# A nanobody against a bacterial DUF2288 domain-containing protein

Target sequence: MPDLRAELIANLDESEWEWLIPHVKRDAVILVTPKLNLLDVGIAIAGDKISEVQQWIDQQLLAKPSTVQLGEWNANPNKRFSTLIIQPYVLIQEIPTTSE

Starting nanobody, numbered sequentially along the chain: DVQLVESGGGLVQPGGSLRLSCAASGFTIYDYTMGWFRQAPGKEREFIGAIIRGSNKTYYADSEQGRFTISRDNSKNTLYLQMNSLRPEDTAVYYCAKQVVERRGGIVLSGKLYWGQGTLVTVSS

Backbone model:
Amino acid sequence: MPDLRAELIANLDESEWEWLIPHVKRDAVILVTPKLNLLDVGIAIAGDKISEVQQWIDQQLLAKPSTVQLGEWNANPNKRFSTLIIQPYVLIQEIPTTSE
Amino acid sequence: DVQLVESGGGLVQPGGSLRLSCAASGFTIYDYTMGWFRQAPGKEREFIGAIIRGSNKTYYADSEQGRFTISRDNSKNTLYLQMNSLRPEDTAVYYCAKQVVERRGGIVLSGKLYWGQGTLVTVSS
Repeated sequence: MPDLRAELIANLDESEWEWLIPHVKRDAVILVTPKLNLLDVGIAIAGDKISEVQQWIDQQLLAKPSTVQLGEWNANPNKRFSTLIIQPYVLIQEIPTTSE
Repeated sequence: DVQLVESGGGLVQPGGSLRLSCAASGFTIYDYTMGWFRQAPGKEREFIGAIIRGSNKTYYADSEQGRFTISRDNSKNTLYLQMNSLRPEDTAVYYCAKQVVERRGGIVLSGKLYWGQGTLVTVSS
């Protein structure tokens, strides 16, 4: 098996909210806190690390987008997110607007 | 044609610093997610970090503990890896990589990495 991390990085991307809406409608979007490394989360999910993923959910570090967030993002469909597809899910993470 | 040419490798003493360059041609580096990997003798290729297309968002492997920094100079179409506090364990061939993706509706259908030829970094013990 090729390096899992390399395989996931090949699918690591960036997308605008507009393109993510269909995946919200199918209940496939997972919002990842900026405090976590999106790639590490993807590896844990792909590797079936159930306990680690559950701890993140319990700590609200992984969550479905809230109705308030959806309202805000639907009003600004050009908002950008880092994306990582782990079928059937699409993991998303907000991209800071403050430039470095 | 797409090309990635790594440079800046060489012999460096423990505790030293080194900046690697990856000069890209045939595409605009800002438009693609780019990454750095390394491969030590007898080991599998190891992820170092990545910078996401269209942004300054970076992801690093936990093993680097803040010693390495990825940056991009769009005017020179060049990706950089700044390595500080180098250790003998950092001895490896370092590769930059370009994401090659097919998208539909803004979502990746498939992804692969296009690899450079690598540059050797030797940290003497």

All structures and effects described here were computed, and none was measured by experiment.

## CDR3 position 108 and the CDR2 face

With V108I introduced, the predicted affinity of the binder for the target rose. The starting design could not be placed on the target with confidence, whereas this candidate could, with I108 of CDR3 resting against target N11 and D13. Isoleucine is one carbon larger than valine and keeps its branching, so it may have filled the space beside those residues more completely. The substitution was carried forward.

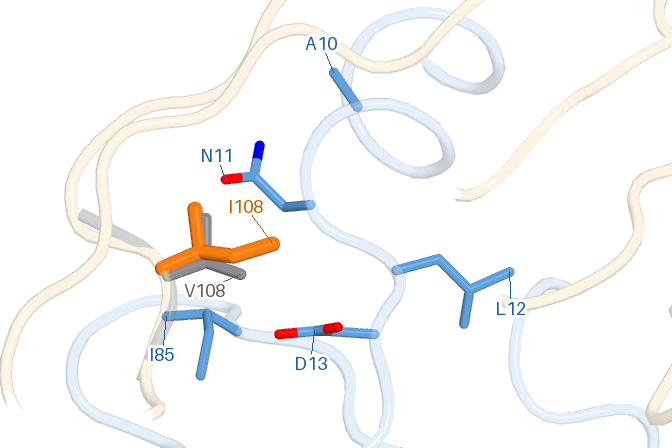
V108I near target N11 and D13, with the old side chain in gray, the new one in orange and target residues in blue. Throughout, dashed lines are the polar contacts of just the one model drawn; the discussion ignores those that don't recur across predictions.

It would seem that Y59Q/G111Y left predicted affinity far lower. Binder Y59 had lain against target L12, L38 and L39 and hydrogen-bonded to S82 and Q93, while binder G111 had only grazed target A10 and N11. The candidate had no reliable placement. Losing the aromatic ring or crowding the glycine site could each have been responsible, and neither substitution was kept.

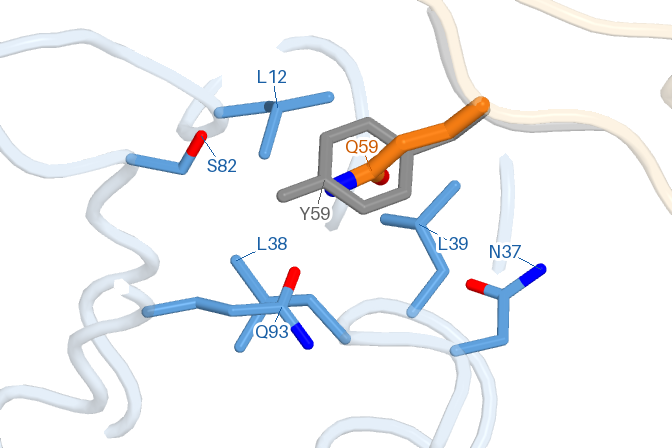
Y59Q laid onto the earlier pose, near target L12, L38, L39, S82 and Q93.

K57V/Y59L, when placed in the best design so far, seemed favorable to modelled binding. Binder K57 had scarcely reached target S82 and Q93, whereas V57 packed against target I95. Binder L59 retained only the tyrosine's contact with target L12. Hydrogen bonds were also lost between binder Q99 and the target I9 backbone, and between the binder G106 backbone and target S15. The new nonpolar contact may have outweighed these losses, although neither substitution was tested alone. Both were kept.

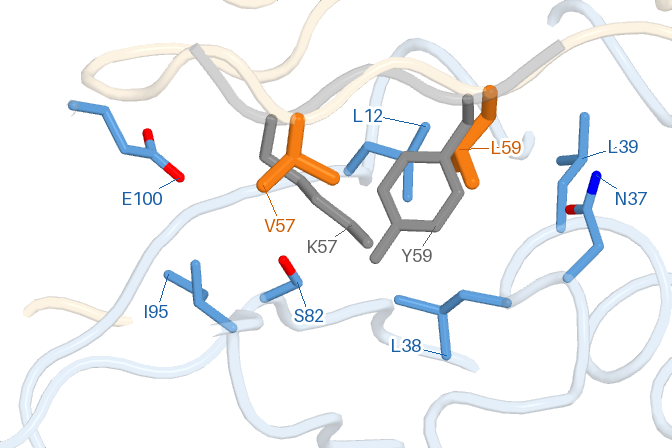
K57V/Y59L with target L12, L38, L39, S82 and I95.

The computed effect of I108F on binding was strongly unfavorable. Isoleucine had fitted against target N11 and D13, but with phenylalanine no dependable complex emerged. Together with the valine result, this suggested a site with a narrow size preference, underfilled by valine and unable to accommodate a rigid ring. The binder retained I108.

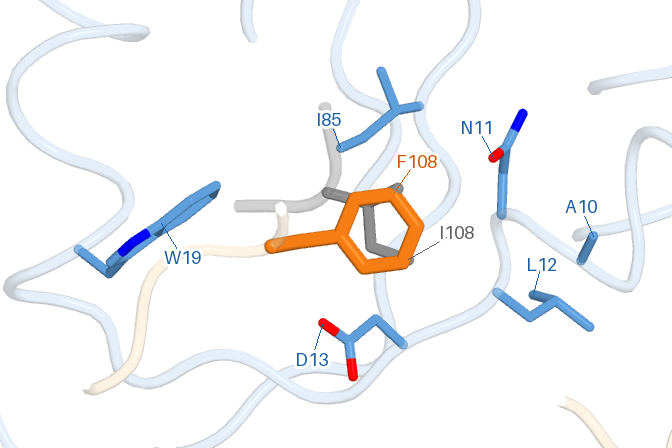
I108F with target N11, D13, W19 and I85.

## CDR2 and CDR1 along the target strand

For this binder, I52L/R53L greatly hindered predicted binding and left its position unresolved. Binder I52 had packed against L12 and D13 in a target strand. Binder R53 had formed a salt bridge with target D13 and a hydrogen bond to the backbone of target E14. Leucine can supply neither polar interaction, which was a plausible cause, but the altered branching at position 52 may also have mattered. The pair was dropped.

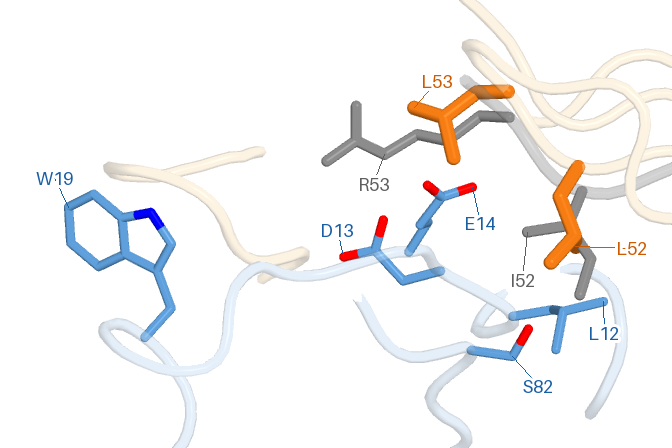
I52L/R53L with target L12, D13 and E14.

With R53E introduced, predicted affinity fell sharply, and the binder could not be placed reliably. Arginine had sat close to the like charge of target R80, so a negative side chain might have looked attractive. However, glutamate would face the acidic target D13 in place of a salt-bridge partner. Pairing with D13 apparently mattered more than relief from R80, and the arginine stayed.

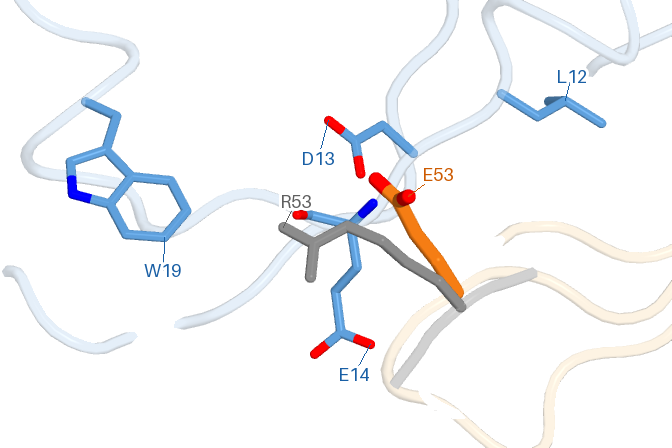
R53E superimposed on the earlier pose, near target L12, D13, E14 and W19.

T33G appeared to leave modelled affinity much lower. In CDR1, T33 had hydrogen-bonded to the backbone of target L12, and the glycine candidate had no well-defined pose. Glycine removes the hydroxyl group and makes the chain more flexible, either of which could have loosened the hold on the strand. Threonine was retained.

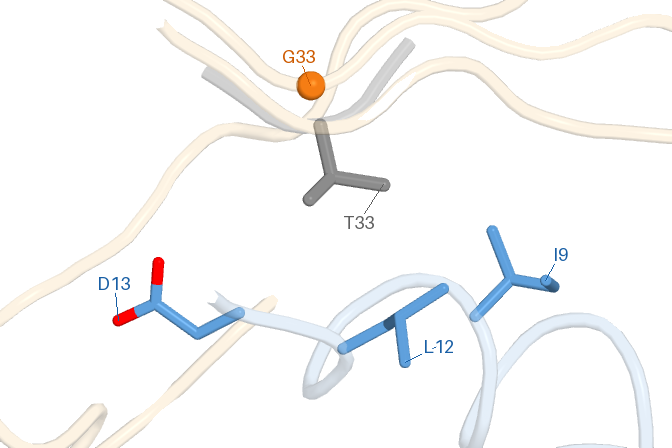
T33G with target I9, L12 and D13.

## CDR3 and the target helices

It seemed that L109V, added to the best design so far, favored predicted binding. Neither leucine nor valine at this CDR3 position touched the target consistently, so the contacts did not explain the gain. An effect on the shape of the loop beside binder I108 was one possibility. V109 was carried forward.

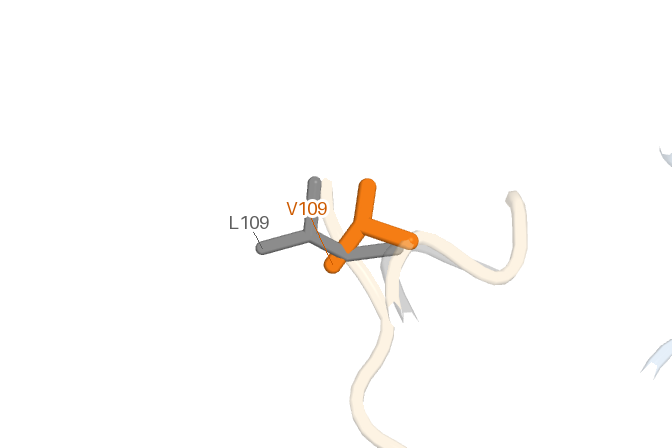
L109V, with no target residue close enough to be drawn.

The predicted effect of I107W was unfavorable. Isoleucine had contacted target I85, and tryptophan reached target W19 and H23 as well. Elsewhere, binder F37 gained contact with target I9, while binder W115 lost contact with target A6. These distant changes suggested that the bulky ring shifted the whole binder, a reminder that a side chain can touch more of the target without improving the fit. The substitution was discarded.

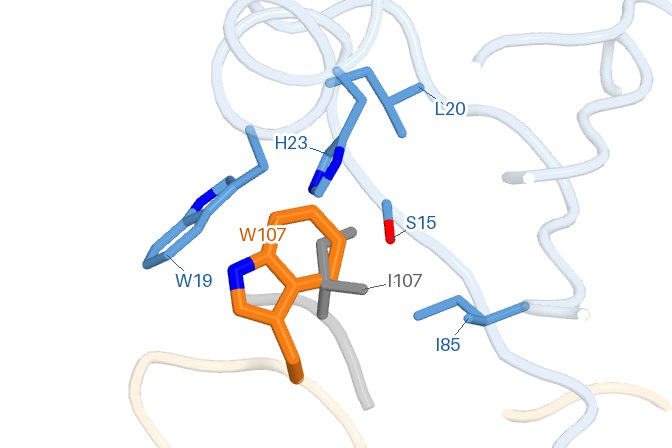
I107W with target W19, H23 and I85.

In this binder, G106M severely hindered modelled binding. Glycine had only brushed target D13, S15 and W19. Methionine packed against W19, and binder F37 again met target I9. These added contacts did not account for the large loss. Glycine permits backbone angles that other residues resist, and the loop may have needed that freedom. G106 remained.

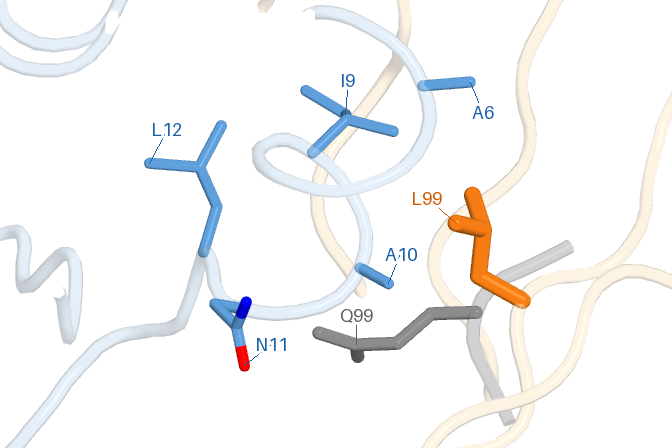
G106M beside target W19.

Once Q99L was introduced, computed affinity dropped steeply, with no trustworthy arrangement of the complex. Binder Q99 had rested on target A10 and hydrogen-bonded to the backbone of A10 and L12. Leucine is similar in size but lacks the amide, so it would probably cover those polar backbone groups without satisfying them. Glutamine was kept.

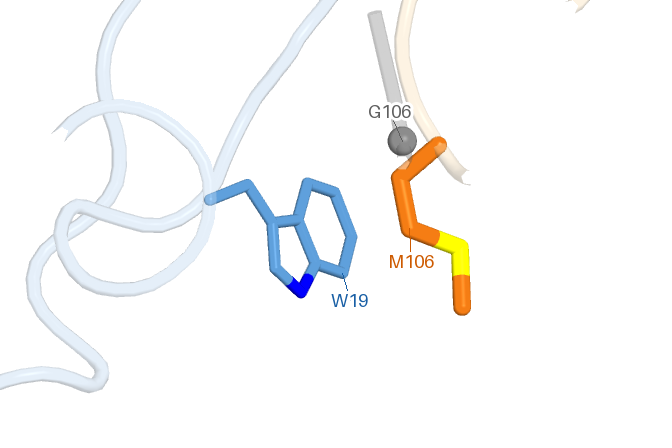
Q99L with target I9, A10, N11 and L12.

It would seem that L59Y/Q99Y left expected affinity far lower, and the binder's placement became uncertain. L59 had touched target L12, and binder Q99 had made the backbone hydrogen bonds just described. Since Y59 had been compatible with a well-defined complex earlier, suspicion fell mainly on Q99Y, whose large ring could hardly mimic an amide. This candidate did not isolate the cause, and neither substitution was adopted.

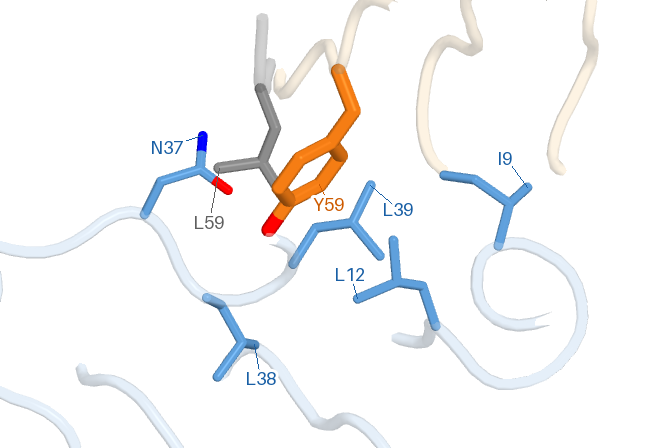
L59Y with target L12, N37, L38 and L39.

L113R, placed in the best design so far, seemed highly unfavorable to predicted binding. Leucine had covered A6 and A10 on a target helix, while the arginine candidate gave no convincing pose. Alanines offer a small nonpolar surface with nothing to compensate a charge, which probably made arginine a poor match. L113 was retained.

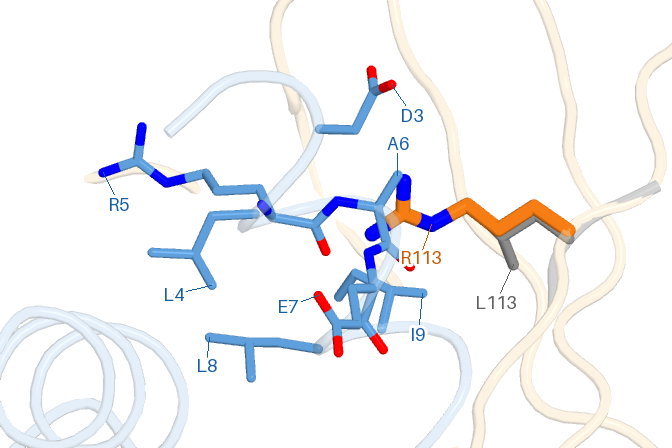
L113R overlaid on the earlier pose, near target R5, A6, E7 and I9.

The modelled effect of Q99Y/I108V was strongly unfavorable, and no reliable complex resulted. The pair replaced both the glutamine that bonded to the backbone of target A10 and L12 and the isoleucine that lay against target N11 and D13. Valine had already fared worse at position 108, and every candidate lacking Q99 had fared badly, so both may have contributed. The pair was rejected.

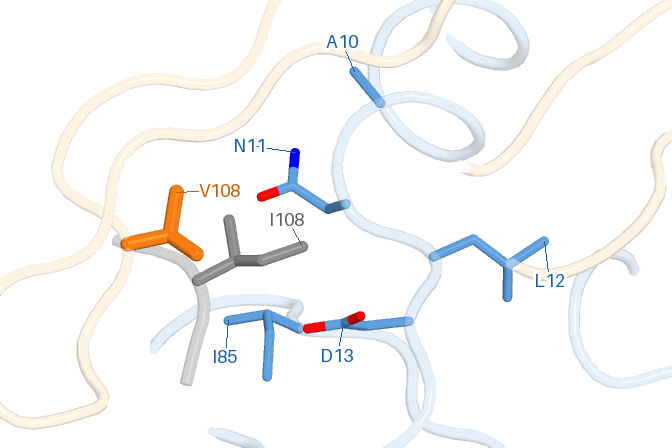
I108V laid onto the earlier pose, near target N11, D13 and I85.

## Loop positions at the rim

For this binder, Y30R helped predicted binding. Neither side chain at this CDR1 position made a lasting contact with the target. Elsewhere, the backbone of binder S55 gained a hydrogen bond to target E14, and binder I107 gained packing against target W19. The benefit may therefore have been indirect, through a small adjustment of the loops or a longer-range attraction to the acidic target. R30 was carried forward.

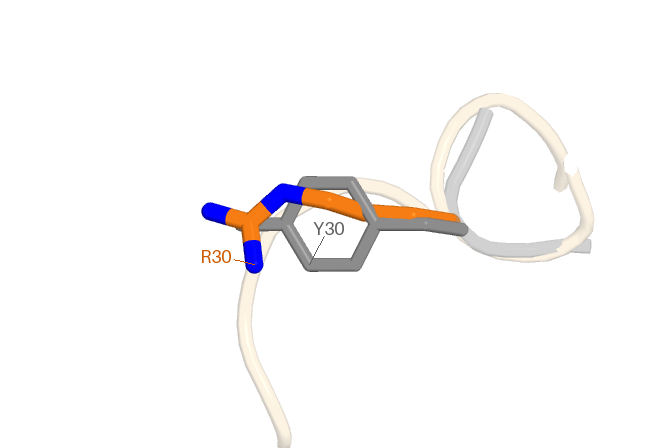
Y30R, with no target residue near enough to show.

With N56G/G105K introduced, computed affinity rose. Binder position 56 had no consistent target contact before or after, and position 105 only skimmed target W19 as either glycine or lysine. The contacts thus offered no explanation. Glycine may have eased a turn in CDR2, or lysine may have added useful charge, but their contributions could not be separated. Both were kept.

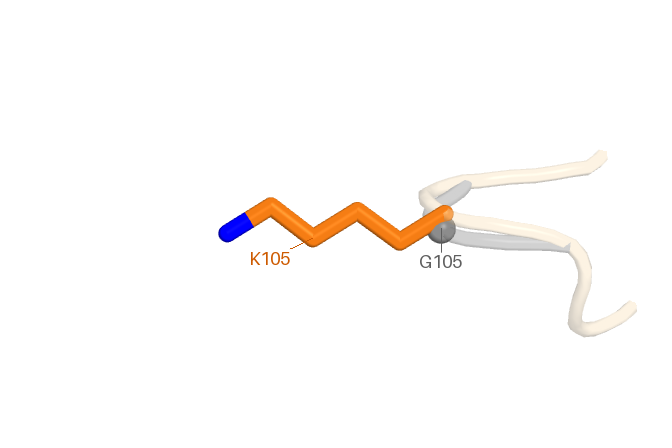
G105K, with no target residue within drawing distance.

## CDR2 around target L12

I52T/L59Y appeared to leave predicted affinity about where it was. Binder T52 kept the isoleucine's contact with target L12 but lost that with D13. Where leucine had touched only target L12, binder Y59 also reached L38 and L39 and hydrogen-bonded to S82 and Q93. Binder L113 gained contact with target I9 as well. A gain at position 59 may have offset a loss at 52, or both substitutions may have mattered little. The best design so far was unchanged.

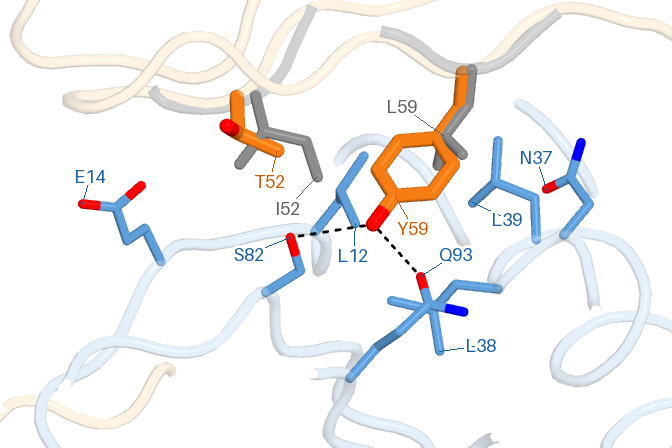
I52T/L59Y with target L12, L38, L39, S82 and Q93.

## The whole interface

The best design overall carried Y30R/N56G/K57V/Y59L/G105K/V108I/L109V. It was predicted to bind far better than the starting design, and its interface was modelled with confidence.

Its sequence: DVQLVESGGGLVQPGGSLRLSCAASGFTIRDYTMGWFRQAPGKEREFIGAIIRGSGVTLYADSEQGRFTISRDNSKNTLYLQMNSLRPEDTAVYYCAKQVVERRKGIIVSGKLYWGQGTLVTVSS

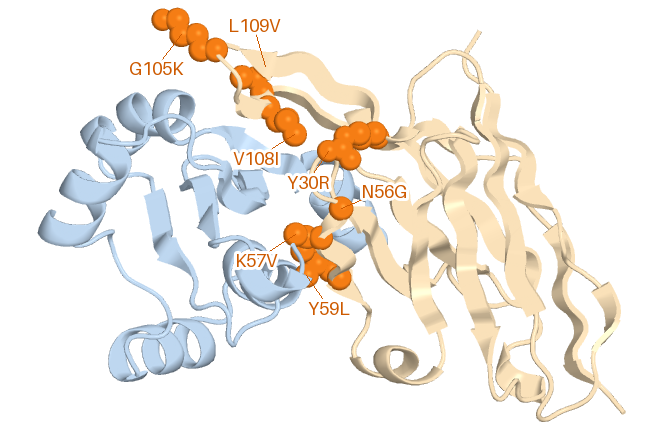
The final complex, with the target in pale blue, the binder in pale orange and side chains that differ from the start as orange spheres.

The predictions favored a binder that met the target strand from L12 to E14 with well-placed polar groups. Binder T33 and Q99 supplied backbone hydrogen bonds, S55 bonded to target E14, and R53 and R103 formed salt bridges with target D13.

Around these, the predictions favored medium-sized aliphatic side chains: binder I52 and I108 against the strand, I107 against target W19 and I85, and L113 over target A6 and A10. Binder V57 against target I95 was favored as part of a pair, while position 59 appeared to accept either leucine or tyrosine. In the framework, F37, F47 and W115 covered the target helices and R45 paired with target D3, although none of these was varied.

The substitutions to avoid, according to the predictions, were those that replaced the polar side chains at binder positions 33, 53 or 99, put large rings at 107 or 108, added bulk at G106, or placed a charge at 113. Loop positions with little direct contact could also matter in either direction, so the number of contacts alone was a poor guide to what this target favored.